The starting design was a nanobody that sat against a largely nonpolar patch of its target, an aldehyde-activating protein from Zavarzinia, using all three CDR loops and part of its framework. No experiments were involved: every structure and binding effect described here is a computational prediction.

Target sequence: MSDYKGGCLCGSVRYTLAQAPVATMVCHCTHCQKSTGTAFSVVALVPEPAFECTGELKTYADMGDSGNAVSRSFCPNCGSPVTTTAMTLPGMVIVKAGTFDDTSWLQPSAEIFCASSQSWVPHVEGAAHHARMPG

Starting nanobody: EVQLVESGGGLVQPGGSLRLSCAASGRTSGLIIMGWFRQAPGQEREFVALIFIEVGLLDYSDSAKGRFTISRDNAKNTVYLQMNSLKPEDTGVYFCAALRIDGGPTLYWGQGTQVTVSS

The two are predicted to dock like this:
């Protein structure tokens, strides 16, 4: 069953997707490492019109490369990072994949920012690998 | 890869209209979004409008709402930006953008077309 629902740890933020994510990937950038408190983040890319969310999210305004705004949204009650938006991915909501209720379908197809990956982390078999962003 | 070619820019008086075009060629079958950004001198590139190709849903910046219309010719992989009621603050280089998602996300840019709103 491909049921795309999820939310934060405490349940005060919930979301549903009207369609499957268009891609899943691993991001090794250092901002993702810090914002998740782990070695990398796993994300699902969802067209904004397909993303429906209830509950309060708090947003941290971050900056990536020069001129590239990134907004990182998390549950203010439990701290769960839930979504991100970025100028480099216009029209997309970037969902932190660990917040899905069912993660059995996750199969990342790309890894980005591999140049900053932790040396002890094996790469996903079959995924495209990029030192930075593709293209 | 994907090539984007903009056209339709120019000099126009305040209150006037322009229609920008962006033709996409190359590996276009995987594009999911096309749209427009603009950059005024000394400023960062800013979002203007986009279209989600398969569903046809549209999104506009606050400054574009009510004055600009994005549309797409499905047969030609071409998007248009109809700009009405132009103001001097609309002056800048308008860039076409396209997002491809297969194999990892790639954002493509055109070379830009100059729009100048001045009397």
């Amino acid at each position: 069953m491909s049921d795309y629902k999820g939310g934060c740890l405490c349940g005060s933020v919930r979301y549903t997707l009207a369609q499957a994510p268009v891609a899943t990937m691993v991001c090794h950038c250092t901002h993702c490492q810090k914002s998740t408190g782990t070695a990398f983040s796993v994300v699902a890319l969802v067209p904004e019109p397909a993303f429906e969310c209830t509950g309060e999210l708090k947003t941290y305004a971050d900056m990536g490369d020069s001129g590239n705004a990134v907004s990182r949204s998390f549950c203010p009650n439990c701290g769960s990072p839930v979504t991100t938006t970025a100028m480099t991915l216009p029209g997309m909501v970037i969902v932190k994949a660990g917040t899905f209720d069912d993660t059995s379908w996750l199969q990342p197809s790309a890894e980005i920012f591999c140049a900053s990956s932790q040396s002890w982390v094996p790469h996903v078999e079959g995924a495209a690998h990029h030192a930075r962003m593709p293209g | 890869e994907v090539q984007l070619v903009e056209s339709g820019g120019g000099l126009v008086q305040p209150g006037g209209s322009l229609r920008l075009s962006c033709a996409a060629s190359g590996r276009t079958s995987g594009l999911i979004i096309m749209g427009w950004f603009r950059q005024a001198p000394g400023q960062e590139r800013e979002f203007v409008a986009l279209i989600f190709i398969e569903v046809g849903l549209l999104d506009y910046s606050d400054s574009a709402k009510g004055r600009f219309t994005i549309s797409r010719d499905n047969a030609k992989n071409t998007v248009y930006l109809q700009m009405n009621s132009l103001k001097p603050e609309d002056t800048g280089v308008y860039f076409c953008a396209a997002l491809r998602i297969d194999g990892g996300p790639t954002l493509y840019w055109g070379q830009g077309t100059q729009v100048t709103v001045s009397s």

Residues are numbered sequentially along each chain, not by an antibody scheme. The middle of the site was a stretch of the target, mostly loop, running from Thr88 to Met92. The binder's Phe37 and Leu50 rested on its Pro90, Leu107 on Thr88 and Pro90, Ile33 on Gly91, Ile32 on Met92, and Leu99 on Leu89 and Met92. On one flank, in CDR2, Phe52 met the target's Pro47, Pro49 and Gly91, and Leu57 lay against Pro49. On the other, in CDR3, Ile101 covered the target's Val22, Ala23 and Leu45, while Pro105 reached Met25, Leu89 and Pro134. Each change was made in the binder, on the running best at the time.

The first design, Leu107Ile in CDR3, was predicted to bind far worse than the start. Leucine had lain against the target's Thr88 and Pro90, but with isoleucine the model could not settle on a bound arrangement. The two side chains are the same size, so the loss presumably came from shape, as isoleucine branches closer to the backbone. Leucine stayed.

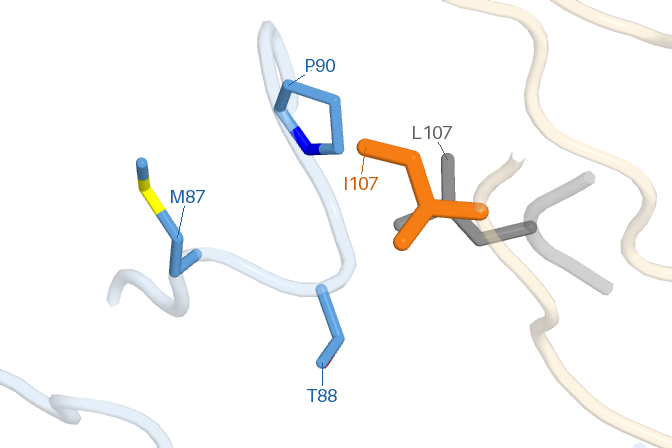
Leu107Ile, with the old side chain in gray, the new one in orange, and the target's Met87, Thr88 and Pro90 in blue. Dashes in these pictures mark polar contacts in a single prediction; the text goes by what most predictions agree on, which may be fewer bonds.

Thr106Ile, at the neighboring CDR3 position, lowered predicted affinity and was dropped. Threonine had only grazed Pro134 and Gly135 at the end of the target chain, and the variant could not be placed reliably. Such light contacts did not explain the loss, though exchanging a hydroxyl for more hydrocarbon may have affected the loop itself.

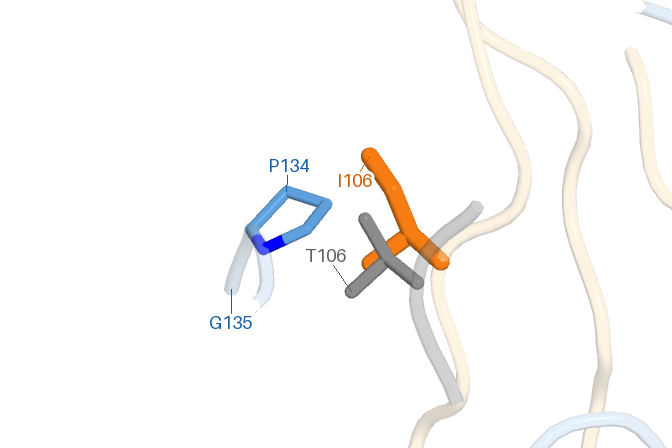
Thr106Ile, laid onto the earlier design's pose, near the target's Pro134 and Gly135.

With Ile33Tyr in CDR1, the nanobody was expected to be a stronger binder, and this design became the running best. Isoleucine had touched the target's Gly91, whereas tyrosine packed against Pro90 and Met92 and hydrogen-bonded to the Pro90 backbone. Proline offers a nonpolar ring beside a carbonyl oxygen, a plausible match for an aromatic ring bearing a hydroxyl. Neighbors also shifted: the binder's Ile32 moved from Met92 to Val22, Phe52 exchanged Gly91 for Met92, Asp59 met Pro49, and Leu50 eased away from Pro90.

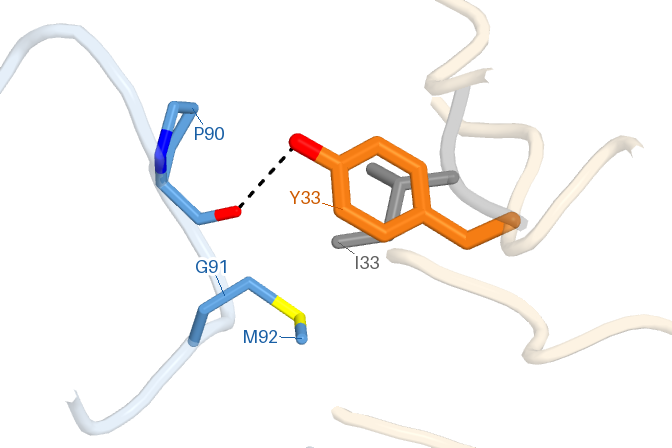
Ile33Tyr beside the target's Pro90, Gly91 and Met92.

Leu57Tyr in CDR2 made binding far less likely, by the model, and was not kept. Leucine had rested on Pro49, in a short helix of the target, and the tyrosine variant had no dependable placement. The longer, more rigid side chain may not have fitted there.

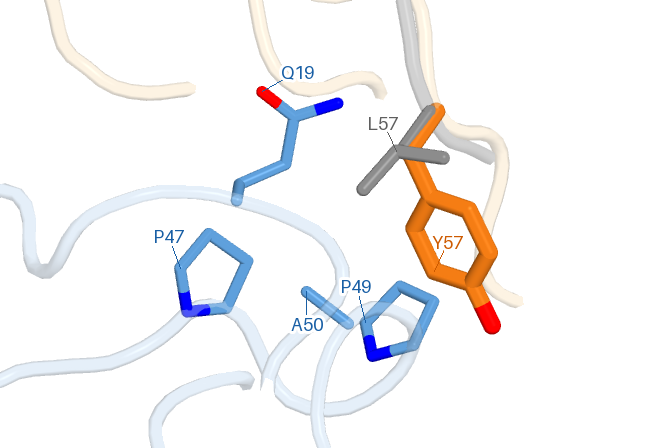
Leu57Tyr, superimposed on the earlier design's pose, with the target's Gln19, Pro47, Pro49 and Ala50.

Tyr33Met left predicted affinity about the same. Methionine could not make tyrosine's hydrogen bond and only brushed the target's Pro90. However, the binder's Ile32 regained Met92, Phe52 regained Gly91, and Leu107 packed against Thr88. These contacts may have offset the loss, which suggests that the hydrogen bond was dispensable when the surrounding packing adjusted. The running best kept its tyrosine.

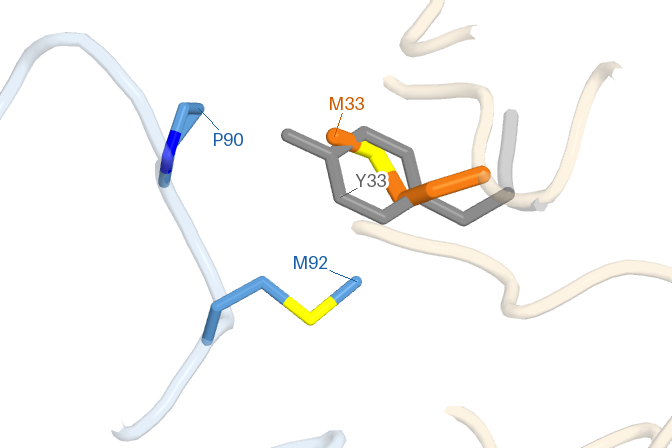
Tyr33Met with the target's Pro90 and Met92.

Predicted affinity fell sharply with Pro105Asp in CDR3, and proline was retained. It had nestled against the target's Met25 and Leu89, whereas aspartate made only a glancing contact with Gly135. The binder's Tyr33 also lost its packing on Met92. A carboxylate is costly to bury among nonpolar side chains, and removing the proline ring may have loosened the loop as well.

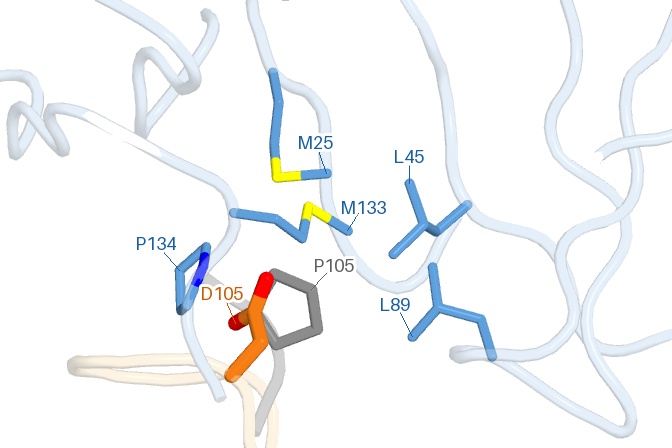
Pro105Asp among the target's Met25, Leu45, Leu89, Met133 and Pro134.

The Leu107Phe design was predicted to bind worse than the running best and was set aside. Both side chains lay against the target's Pro90, so the contacts offered no clear cause. The ring added bulk without finding a new partner, perhaps in a place with little room for it.

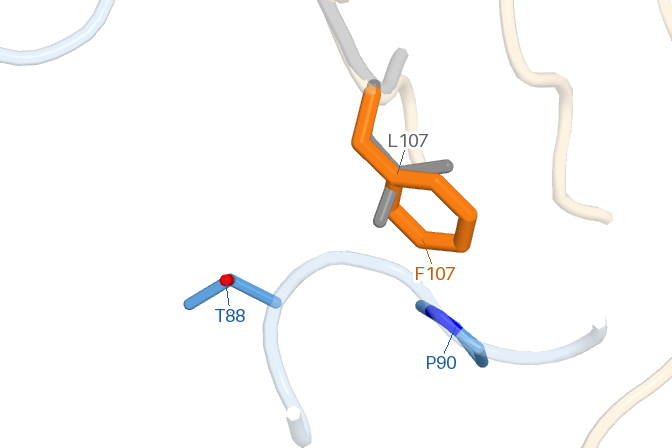
Leu107Phe next to the target's Thr88 and Pro90.

Tyr33Lys was expected to give a much weaker binder, so tyrosine again stayed. In place of the ring's packing on the target's Pro90 and Met92 and its backbone hydrogen bond, the model found no convincing way for the proteins to meet. Because flexible, uncharged methionine had been tolerated, the likelier problem was lysine's charge against a nonpolar surface.

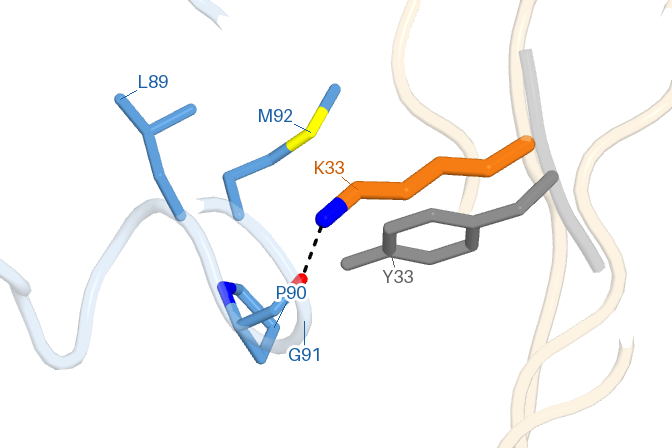
Tyr33Lys with the target's Leu89, Pro90, Gly91 and Met92.

Shortening a CDR2 side chain through Leu50Ala lowered predicted affinity, and the change was discarded. Leucine had by then only skimmed the target's Pro90 and Gly91, and alanine made no lasting contact. The binder's Tyr33 lost both its hydrogen bond and its packing on Met92, although Phe52 gained Gly91 and Leu107 gained Thr88. Leu50 may therefore have served mainly to hold its neighbors in position.

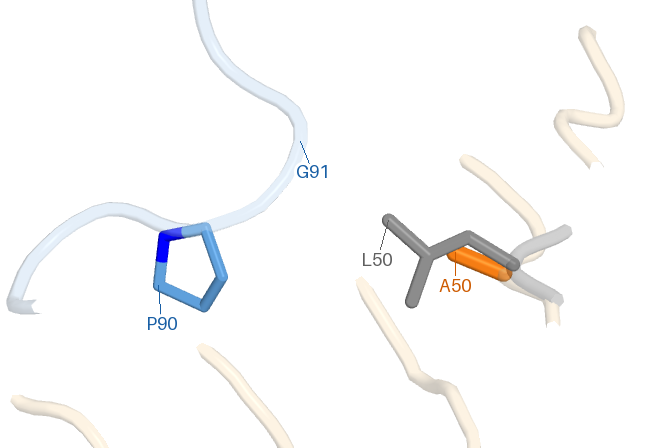
Leu50Ala near the target's Pro90 and Gly91.

Asp59Glu, also in CDR2, gave a design that was less likely to bind, by the model. Aspartate had touched the target's Pro49 while lying close to the similarly charged Glu48. Glutamate did the same but also pressed against Glu48, which probably increased the repulsion. Elsewhere, the binder's Pro105 gained Leu45 and Phe52 lost Met92. Aspartate was kept.

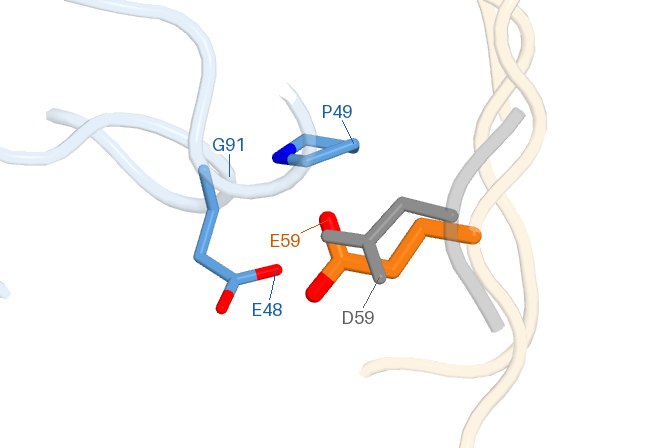
Asp59Glu beside the target's Glu48, Pro49 and Gly91.

The Leu107Val design was predicted to bind better and became the running best, carrying Tyr33 with it. Where leucine had packed against the target's Pro90, valine lay only lightly along Thr88, Leu89 and Pro90, while the binder's Pro105 gained contact with Leu45. A smaller side chain may have let CDR3 settle more comfortably. Branching near the backbone was unlikely to be the whole reason, since isoleucine shares it and had fared badly, albeit in the starting design.

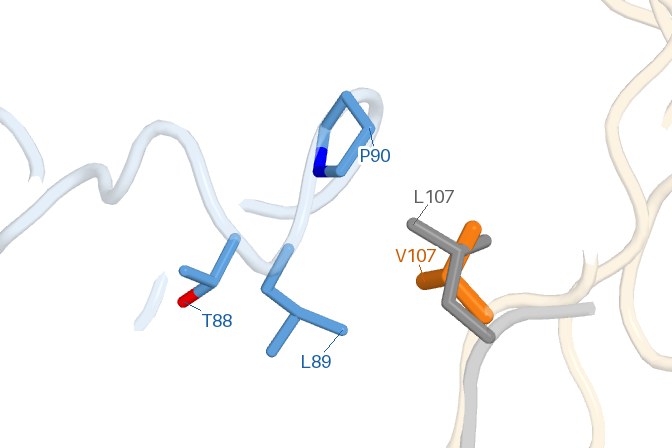
Leu107Val along the target's Thr88, Leu89 and Pro90.

Gly104Ile in CDR3 raised predicted affinity and joined Tyr33 and Val107 in the running best. Glycine, having no side chain, had made only faint contact with the target's Met25, Ala110, His130 and Pro134. Isoleucine packed against His130 and Pro134. The gain most likely came from covering these rings while leaving the other contacts intact.

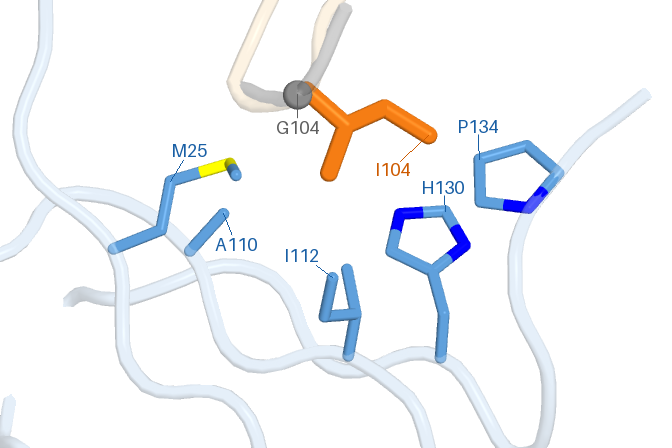
Gly104Ile among the target's Met25, Ala110, Ile112, His130 and Pro134.

With Leu58Thr in CDR2, the nanobody was expected to be a weaker binder, and leucine remained. Neither side chain did more than brush the target's Pro49, but the binder's Val55 lost a contact with Gln19 that it made in the running best. The effect was probably indirect, passing through the shape of CDR2.

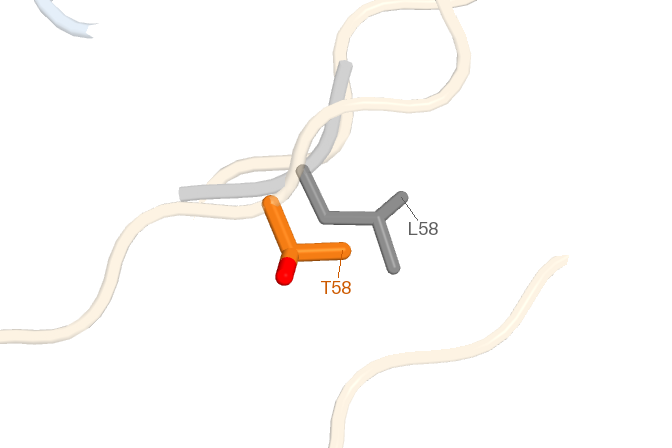
Leu58Thr, with no target residue close enough to be drawn.

Gly103Thr in CDR3 made no appreciable difference to predicted affinity and was not carried forward. Glycine had grazed the target's Met25, Ser109 and Ala110, whereas threonine touched Ala128 and hydrogen-bonded to His130. The new interactions may have merely repaid the cost of taking polar groups out of water or of restricting the loop.

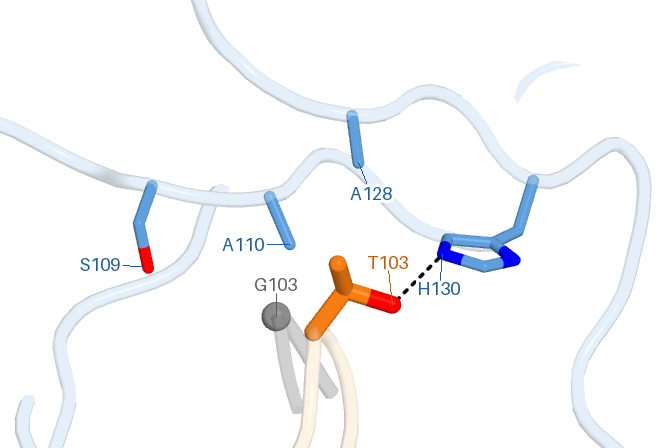
Gly103Thr with the target's Ser109, Ala110, Ala128 and His130.

Phe52Met in CDR2 was predicted to bind far worse, so phenylalanine stayed. Methionine met the same target residues, Pro47 and Pro49. The binder's Val55 lost Gln19, but Tyr33 gained Gly91, Leu50 gained Pro49 and Val107 gained Pro90, so the contacts alone did not account for so large a drop. A flat aromatic face stacks well on proline, and a flexible chain was probably a poor substitute.

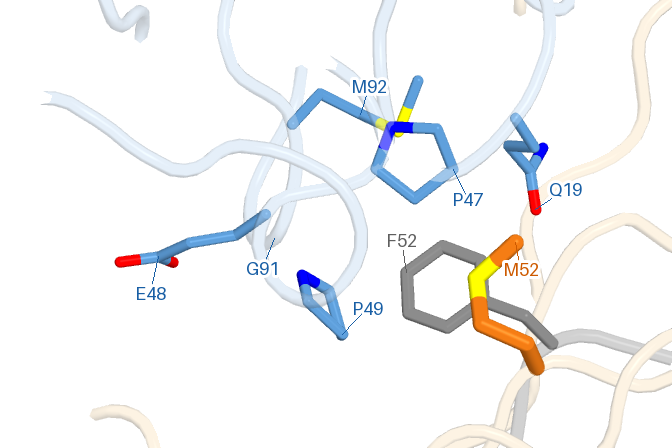
Phe52Met among the target's Gln19, Pro47, Glu48, Pro49, Gly91 and Met92.

Val107His left the nanobody far less likely to bind, by the model, and valine was retained. Histidine kept light contact with the target's Thr88 and Leu89 but no longer reached Pro90. The binder's Val55 also lost Gln19, while Phe52 gained Gly91. A larger, polar ring apparently did not suit a position where the smallest nonpolar side chain tried had done best.

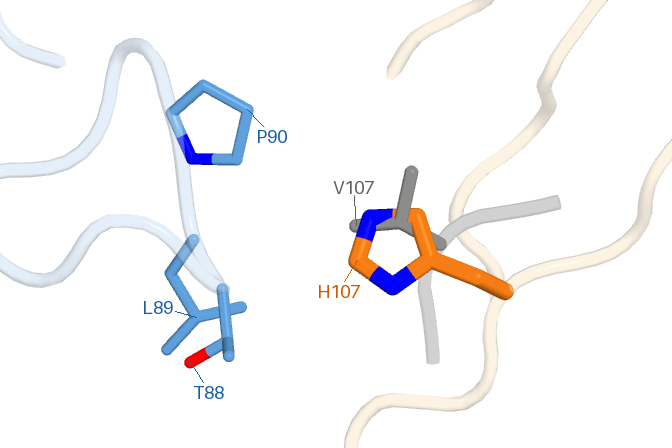
Val107His beside the target's Thr88, Leu89 and Pro90.

The best design overall was Ile33Tyr/Gly104Ile/Leu107Val. It was predicted to bind far better than the start, and its interface was modelled with confidence.

Final nanobody: EVQLVESGGGLVQPGGSLRLSCAASGRTSGLIYMGWFRQAPGQEREFVALIFIEVGLLDYSDSAKGRFTISRDNAKNTVYLQMNSLKPEDTGVYFCAALRIDGIPTVYWGQGTQVTVSS

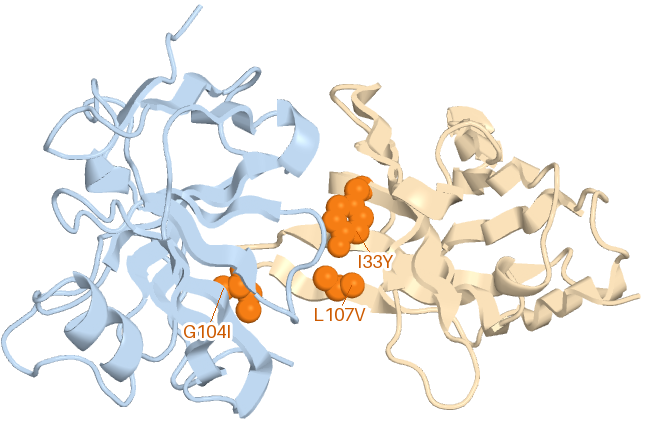
The whole final complex, with the target in pale blue, the binder in pale orange, and the side chains changed by Ile33Tyr/Gly104Ile/Leu107Val as orange spheres.

Against this target, the predictions favored a closely fitted nonpolar surface built around the target's prolines. At the center, the binder's Tyr33, Phe37 and Leu99 covered Leu89, Pro90 and Met92. Position 33 did best with tyrosine or, about equally, methionine. In CDR2, the predictions preferred aromatic Phe52 against the target's Pro47 and Pro49, and Leu57 against Pro49 and Ala50. In CDR3, they favored Pro105 against the target's Met25, Leu45 and Leu89, nonpolar Ile104 reaching His130 and Pro134, and compact Val107 beside the central loop. The binder's Ile32 and Ile101 covered the strand around Val22, but like Phe37 and Leu99 they were never varied.

The changes to avoid, by the same predictions, were lysine at binder position 33 and aspartate at 105, both of which brought charge to nonpolar surfaces, and a longer acid at 59 near the target's Glu48. Also disfavored were methionine at 52, tyrosine at 57, isoleucine at 106, and the side chains larger than valine tried at 107. The binder's Leu50 and Leu58 scarcely met the target, yet the predictions favored keeping both over the smaller residues tried in their place.